Target, a type II toxin-antitoxin system HicA family toxin from a Gammaproteobacteria bacterium: MAKPCTYRKLIKILKKHDSRFVIEEKRGKGSERMILHPDIDGREAAYPVKCHGEGTELRTGTVDAILRRFNLPKNLV

Starting binder: QEFDFDFDPNMPFRDFLFYVGWIIRRIGGSRRIRREYRRIRRNYRRRIAANPPPPEDEDDEEYQEDREALRRILKKLKKRQKKQ

Predicted complex (target, then binder):
């Protein structure tokens, strides 16, 4: 089970691990973000996040699902 | 570029709802798909506005029905992408 962490910390960890991680922000809806990666097992992958500022704490269930979506080790966070 | 729409049964319902909505905005959906998605989203919004709000885990019967409906929408969206 992954530890809880803030949005800012998670994004920093992801980009340090793989610089190809990209964040897409929806125009006009500043709280909705999409984490994207161009190549997870040969396919593009995406995971949504609600973020109300850089200090938004992500639920452990969300962190777990993000790590599963991008095939990342649970100890990365 | 082909986008494979992954299904994760352990994904929190809120995250799954946003994921399906994002896909609809990117590739489009039929009127039926968009109508069904909006119904599910309204139902979710009503639930989280309750006091106290219900838990979001997947064992909740209310979320199980809507989670299955979202899964069906996701399958339809995958077919739609391949036709394009």
């Amino acid at each position: 089970m992954a530890k809880p962490c803030t949005y800012r910390k998670l994004i920093k960890i992801l980009k340090k691990h793989d610089s190809r991680f990209v964040i897409e922000e929806k125009r006009g809806k500043g709280s909705e973000r999409m984490i994207l990666h161009p190549d997870i097992d040969g396919r593009e992958a995406a995971y949504p996040v609600k973020c109300h500022g850089e200090g938004t704490e992500l639920r452990t269930g969300t962190v777990d699902a993000i790590l599963r979506r991008f095939n990342l080790p649970k100890n990365l966070v | 570029q082909e986008f494979d729409f992954d299904f994760d049964p352990n994904m929190p319902f809120r995250d799954f709802l946003f994921y399906v909505g994002w896909i609809i905005r990117r590739i489009g959906g039929s009127r039926r798909i968009r109508r069904e998605y909006r119904r599910i989203r309204r139902n979710y919004r009503r639930r989280i506005a309750a006091n106290p709000p219900p838990p979001e885990d997947e064992d909740d019967e209310e979320y199980q029905e809507d989670r299955e409906a979202l899964r069906r929408i996701l399958k339809k969206l995958k077919k739609r992408q391949k036709k394009q």

No experiment stands behind the structures or binding outcomes here; all are computed predictions.

## Design 1: F3K

Does F3K, in the binder's N-terminal loop, improve the predicted fit with the target?

Result: No, predicted binding is about unchanged. Phe3 packs against target Glu44, Ala45 and Ala46, whereas Lys3 finds no lasting partner, so the ring appears dispensable. The starting binder remains the current lead.

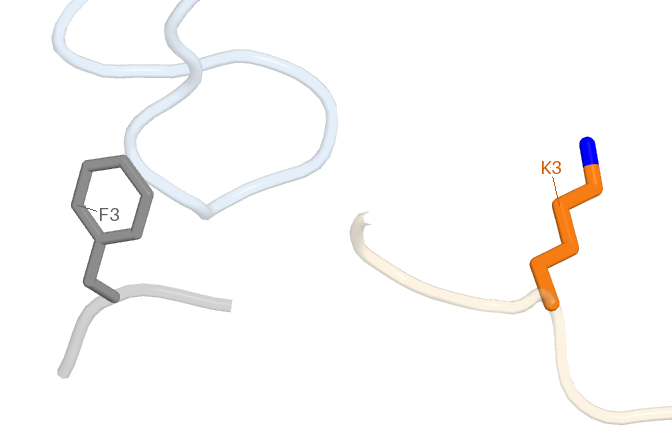
F3K, with the old binder overlaid on the new pose, the old side chain gray and the new orange; target residues, blue in close-ups, are too distant to appear. These views use one predicted model apiece and draw its polar contacts as dashes; the description keeps to bonds found in a majority of the models.

## Design 2: D4S

Does D4S, in the same loop, cost any predicted binding?

Result: No, it gains. Asp4 forms a salt bridge with target Arg43. Ser4 gives that up but still rests against the arginine and adds a backbone-to-backbone hydrogen bond with target Glu44. Binder Gln1 also reaches target Gly42 and Arg43. A small, neutral residue may let the two backbones pair more closely. D4S joins the current lead.

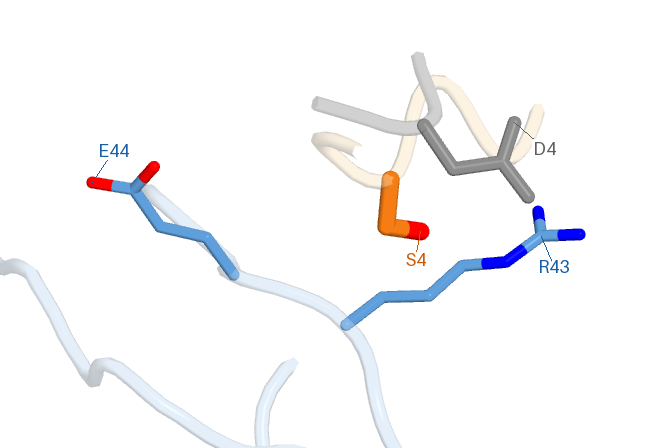
D4S with target Arg43 and Glu44.

## Design 3: Y19S

Is predicted binding preserved with Y19S, in the binder's first helix?

Result: Preserved and improved. Tyr19 lies against target Pro48 and Arg69, while Ser19 only grazes Pro48. Arg69 now hydrogen-bonds to binder Ser4 and the backbone of Asp6, though a few contacts elsewhere lapse. Removing the ring plausibly frees the arginine to engage the loop. The current lead now carries D4S and Y19S.

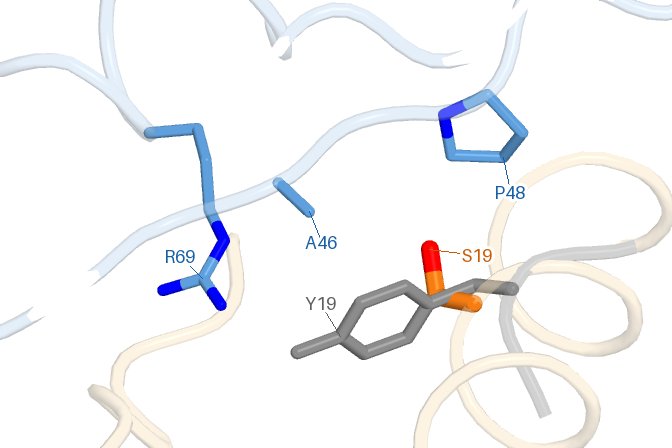
Y19S with target Ala46, Pro48 and Arg69.

## Design 4: D6Y

Does D6Y, in the N-terminal loop, increase, decrease or leave unchanged the predicted binding?

Result: It decreases it sharply. Asp6 hydrogen-bonds through its backbone to target Arg69; with Tyr6, the binder cannot be placed reliably. Tyrosine has the same backbone atoms, so its bulk, or the loss of negative charge near target Arg68 and Arg69, is the likelier trouble. The mutation is dropped.

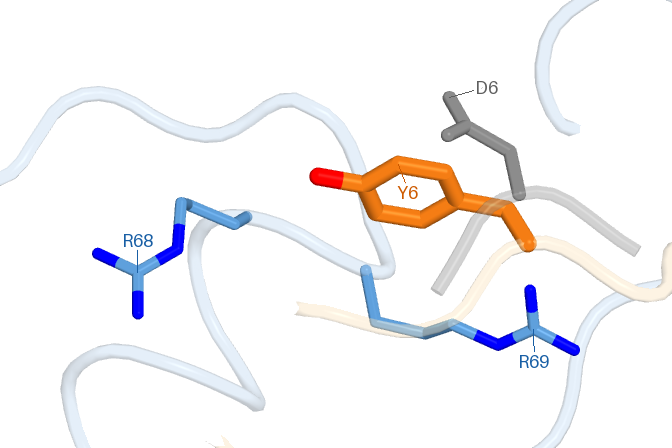
D6Y with target Arg68 and Arg69.

## Design 5: E2K

Does E2K, near the binder's N-terminus, represent an improvement in predicted binding?

Result: No, it is neither clearly better nor worse. Lys2 loses the salt bridge from Glu2 to target Arg43 but keeps the backbone hydrogen bond with target Glu44. Meanwhile, target Arg68 trades binder Asp8 for Asp6 as its salt-bridge partner. Backbone pairing seems to matter more than charge at position 2. The current lead keeps Glu2.

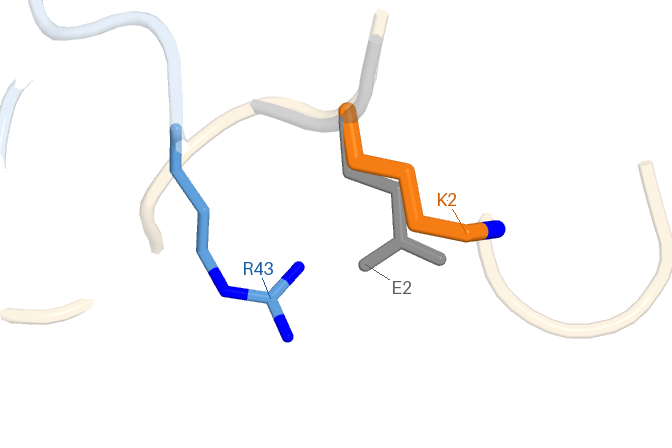
E2K with target Arg43.

## Design 6: F7Y

Does F7Y, in the N-terminal loop, improve the modelled fit at the interface?

Result: No, predicted binding worsens. Phe7 packs against target Arg69, but Tyr7 holds no consistent contact. Binder Phe5 moves onto that arginine, while Ser4 loses its hydrogen bonds to it and gains a bond to target Arg43. The added hydroxyl seems to unsettle the loop's arrangement around Arg69. Phe7 stays.

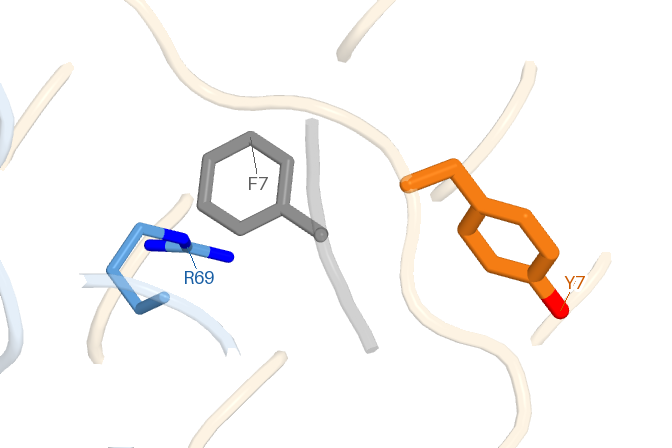
F7Y with target Arg69.

## Design 7: D15W

Does D15W, in the first helix, cost anything in predicted binding?

Result: Yes, a great deal. Asp15 hydrogen-bonds to target Tyr47 and Thr62 and also packs against the tyrosine. The Trp15 design has no dependable bound arrangement. A large indole cannot accept those hydrogen bonds as a carboxylate does, and it may also crowd the site. The current lead is unchanged.

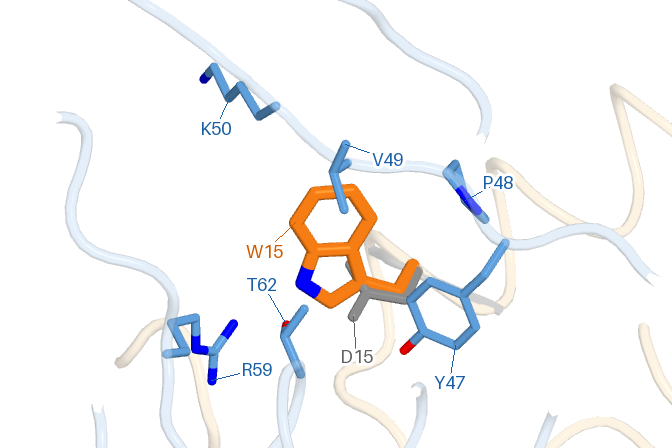
D15W overlaid on the earlier design's pose, with target Tyr47, Pro48, Val49, Lys50, Arg59 and Thr62.

## Design 8: R14E

Is predicted binding preserved with R14E, also in the first helix?

Result: Yes, essentially preserved. Arg14 forms a salt bridge with target Glu32 but lies against the like-charged target Lys50. Glu14 pairs with Lys50 instead, and binder Phe18 also settles against that lysine. With both charges on offer here, the reversal probably just exchanges partners. The current lead retains Arg14.

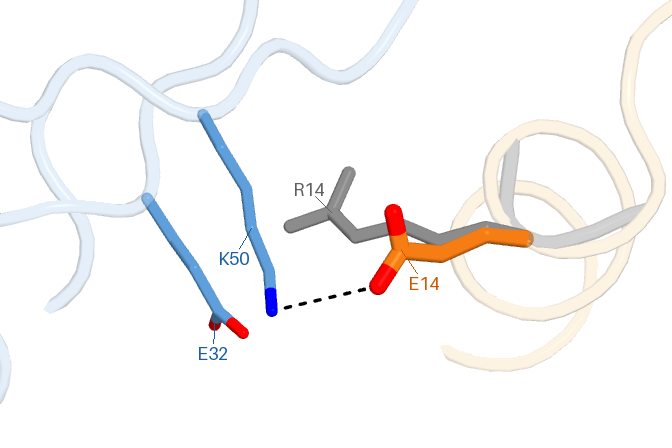
R14E with target Glu32 and Lys50.

## Design 9: D15L

Does D15L raise, lower or leave unchanged the predicted binding?

Result: It lowers it greatly. Leu15 cannot reproduce the hydrogen bonds from Asp15 to target Tyr47 and Thr62, and the binder shifts. Leu15, Phe7 and Met11 gather on target Pro48, while binder Phe7 leaves target Arg69 and Asp8 leaves target Ala65 and Arg68. New nonpolar packing apparently cannot replace the polar anchor. Asp15 stays.

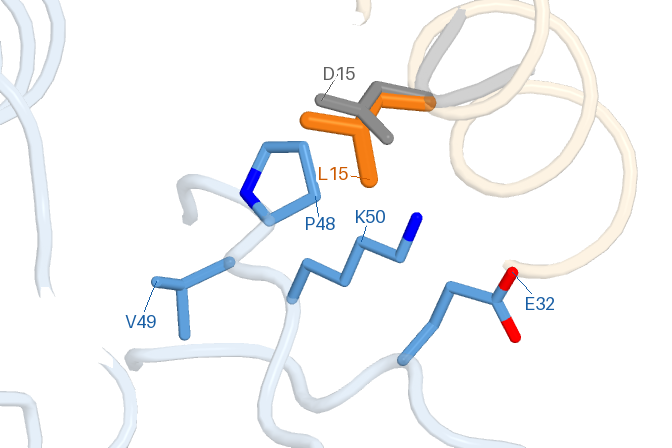
D15L, with the old binder overlaid on the new pose, beside target Glu32, Pro48, Val49 and Lys50.

## Design 10: D59Q

Is D59Q, in a later loop of the binder, an improvement in predicted binding?

Result: No, it comes out about level. Neither Asp59 nor Gln59 keeps in touch with the target, which probably explains why removing the charge matters so little. The mutation is not kept.

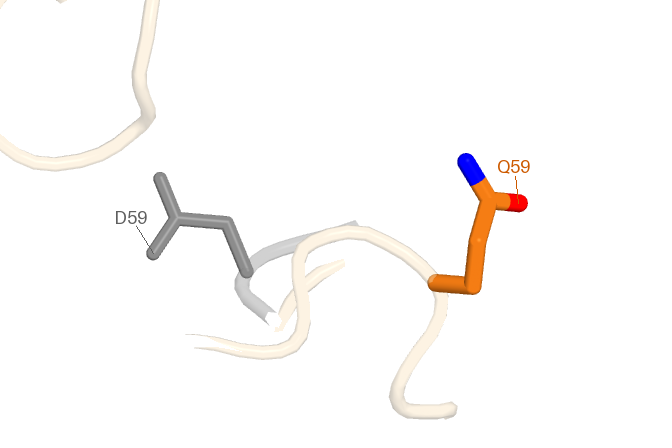
D59Q, with the old binder overlaid on the new pose and no target residue near enough to show.

## Design 11: S4E

Does S4E improve the predicted complementarity with the target?

Result: No, predicted binding becomes far worse. Ser4 touches target Arg43, pairs with the backbone of target Glu44 and hydrogen-bonds to target Arg69. With Glu4, no credible complex emerges. Nearby arginines might seem to invite an acid, but serine has already outdone aspartate here, and the longer glutamate may fit still less well where the backbones meet. Ser4 stays.

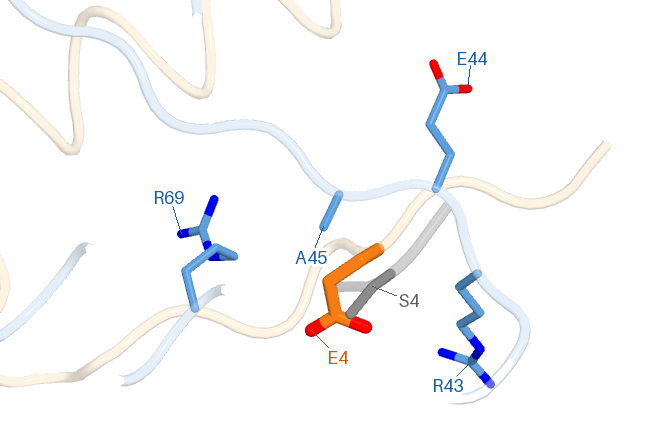
S4E with target Arg43, Glu44, Ala45 and Arg69.

## Design 12: D15V

Does D15V carry a cost in predicted binding?

Result: Yes, a heavy one, and the binder's placement becomes uncertain. Valine is close to aspartate in size but offers no side-chain hydrogen bonds to target Tyr47 and Thr62. This suggests that bulk alone does not explain the tryptophan and leucine outcomes. The current lead stands.

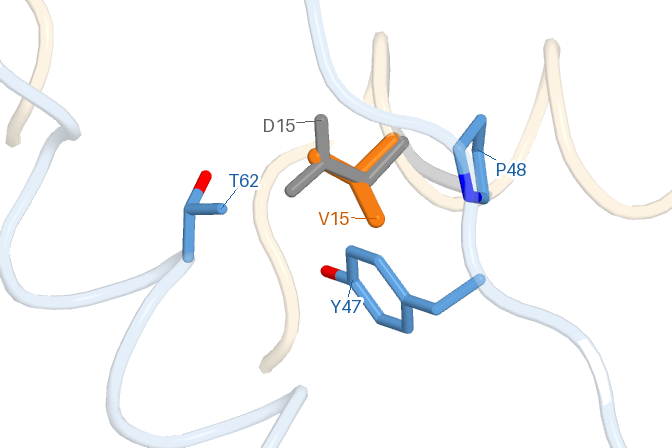
D15V overlaid on the earlier design's pose, with target Tyr47, Pro48 and Thr62.

## Design 13: P12H

Does predicted binding survive P12H, just before the first helix?

Result: No, it is greatly reduced. Pro12 nestles against target Gly61 and Thr62, while the His12 design finds no well-defined position on the target. Glycine leaves a surface that a compact ring can approach closely, and proline also stiffens the binder's loop. Histidine probably sacrifices both advantages. Pro12 stays.

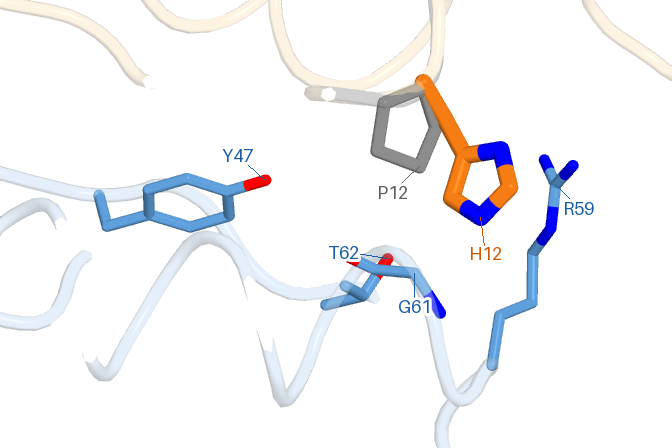
P12H overlaid on the earlier design's pose, with target Tyr47, Arg59, Gly61 and Thr62.

## Design 14: D8L

Is predicted binding increased, decreased or unchanged by D8L, in the N-terminal loop?

Result: Decreased, by a wide margin. Asp8 packs against target Ala65 and Arg68 and forms a salt bridge with the latter; Leu8 merely brushes target Arg69. Binder Pro12 also loses target Gly61 and Thr62, and Asp15 loses its hydrogen bond to Thr62. A short, polar residue here may help seat this whole stretch against the target's helix. The mutation is discarded.

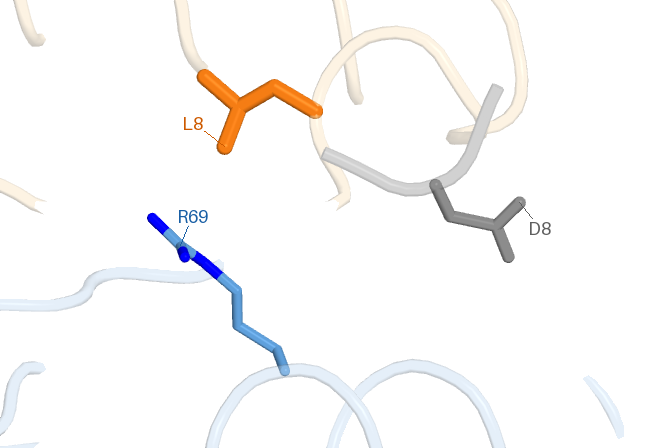
D8L, with the old binder overlaid on the new pose, beside target Arg69.

## Design 15: D15T

Does D15T amount to an improvement in predicted binding?

Result: No, it is a large regression, with no trustworthy model of the complex. Threonine can hydrogen-bond, but its neutral hydroxyl has neither the reach nor the charge of the Asp15 carboxylate that links target Tyr47 and Thr62. Polarity alone seems insufficient, and the current lead keeps Asp15.

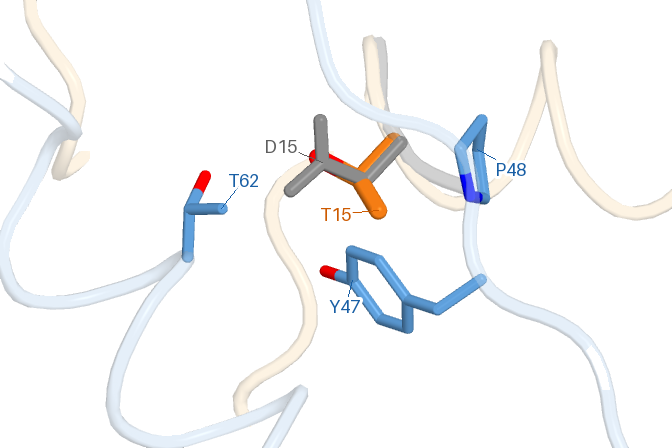
D15T overlaid on the earlier design's pose, with target Tyr47, Pro48 and Thr62.

## Design 16: P12D

Does P12D give a better predicted fit to the target?

Result: No, predicted binding falls steeply, and the binder has no clear docking position. An aspartate might be expected to suit nearby target Arg59, yet it fares as poorly as histidine. Both outcomes point to a need for proline's rigidity or its close, nonpolar fit against target Gly61 and Thr62. Pro12 is retained.

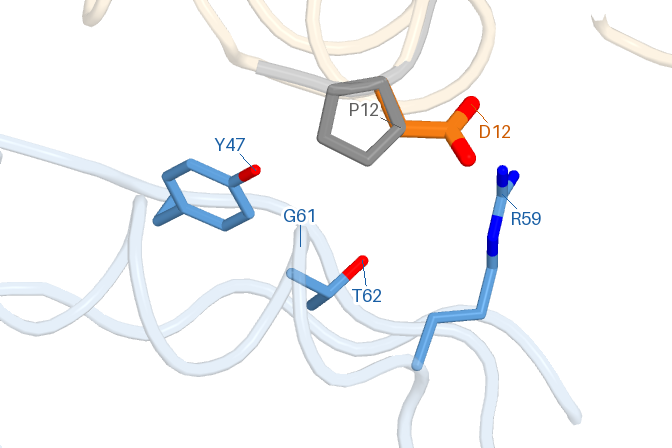
P12D overlaid on the earlier design's pose, with target Tyr47, Arg59, Gly61 and Thr62.

## Design 17: F3I

Does F3I cost any predicted binding?

Result: No, predicted binding improves. Phe3 spans target Glu44, Ala45 and Ala46, whereas Ile3 packs only against Glu44. Binder Trp22 also gains packing on Glu44 but loses its hydrogen bond to target Glu24, and the salt bridge from binder Asp8 to target Arg68 lapses. These contacts do not readily explain the gain. Isoleucine's preference for an extended backbone may help the loop pair with the target, which would fit lysine bringing no benefit earlier. F3I joins the current lead.

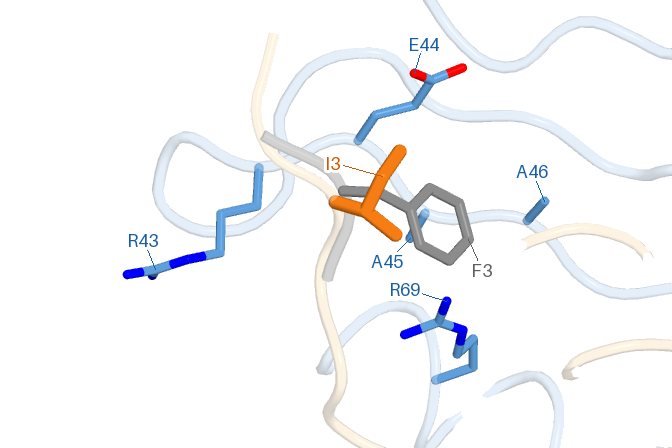
F3I with target Arg43, Glu44, Ala45, Ala46 and Arg69.

## What the predictions favor

The best design combines F3I, D4S and Y19S. It has a confidently modelled interface and is predicted to bind far better than the starting binder.

Final binder: QEISFDFDPNMPFRDFLFSVGWIIRRIGGSRRIRREYRRIRRNYRRRIAANPPPPEDEDDEEYQEDREALRRILKKLKKRQKKQ

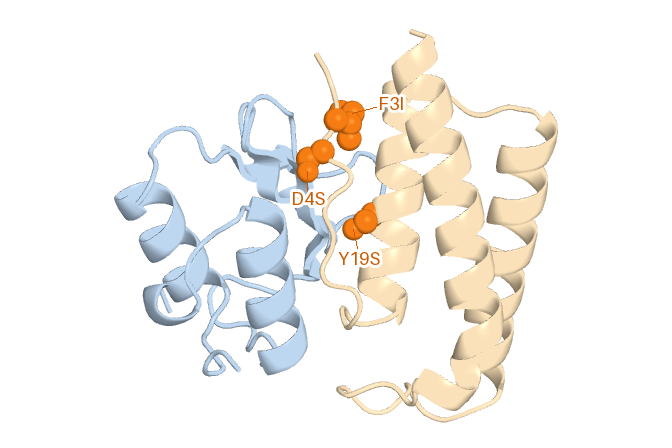
The final complex, with the target pale blue, the binder pale orange and the side chains that differ from the start as orange spheres.

The predictions favor an aspartate at binder position 15, bridging target Tyr47 and Thr62, and a proline at 12 against target Gly61. Asp8 belongs beside target Ala65 and Arg68, although its salt bridge is absent from the best design and seems not to be the whole reason.

The binder's N-terminal loop does best pairing its backbone with target Glu44 and engaging target Arg69, with isoleucine at 3, a small serine at 4, aspartate at 6 and phenylalanine at 7. A small residue at 19 appears to leave room for this. Binder Phe18 covers target Pro48, and Trp22 covers target Met34, Leu36 and Ala46, though neither is tested by mutation.

Charge is negotiable at binder positions 2, 14 and 59. The changes to avoid, on these predictions, are glutamate at 4, tyrosine at 6 or 7, leucine at 8, and giving up Pro12 or Asp15, where every replacement tried is far worse.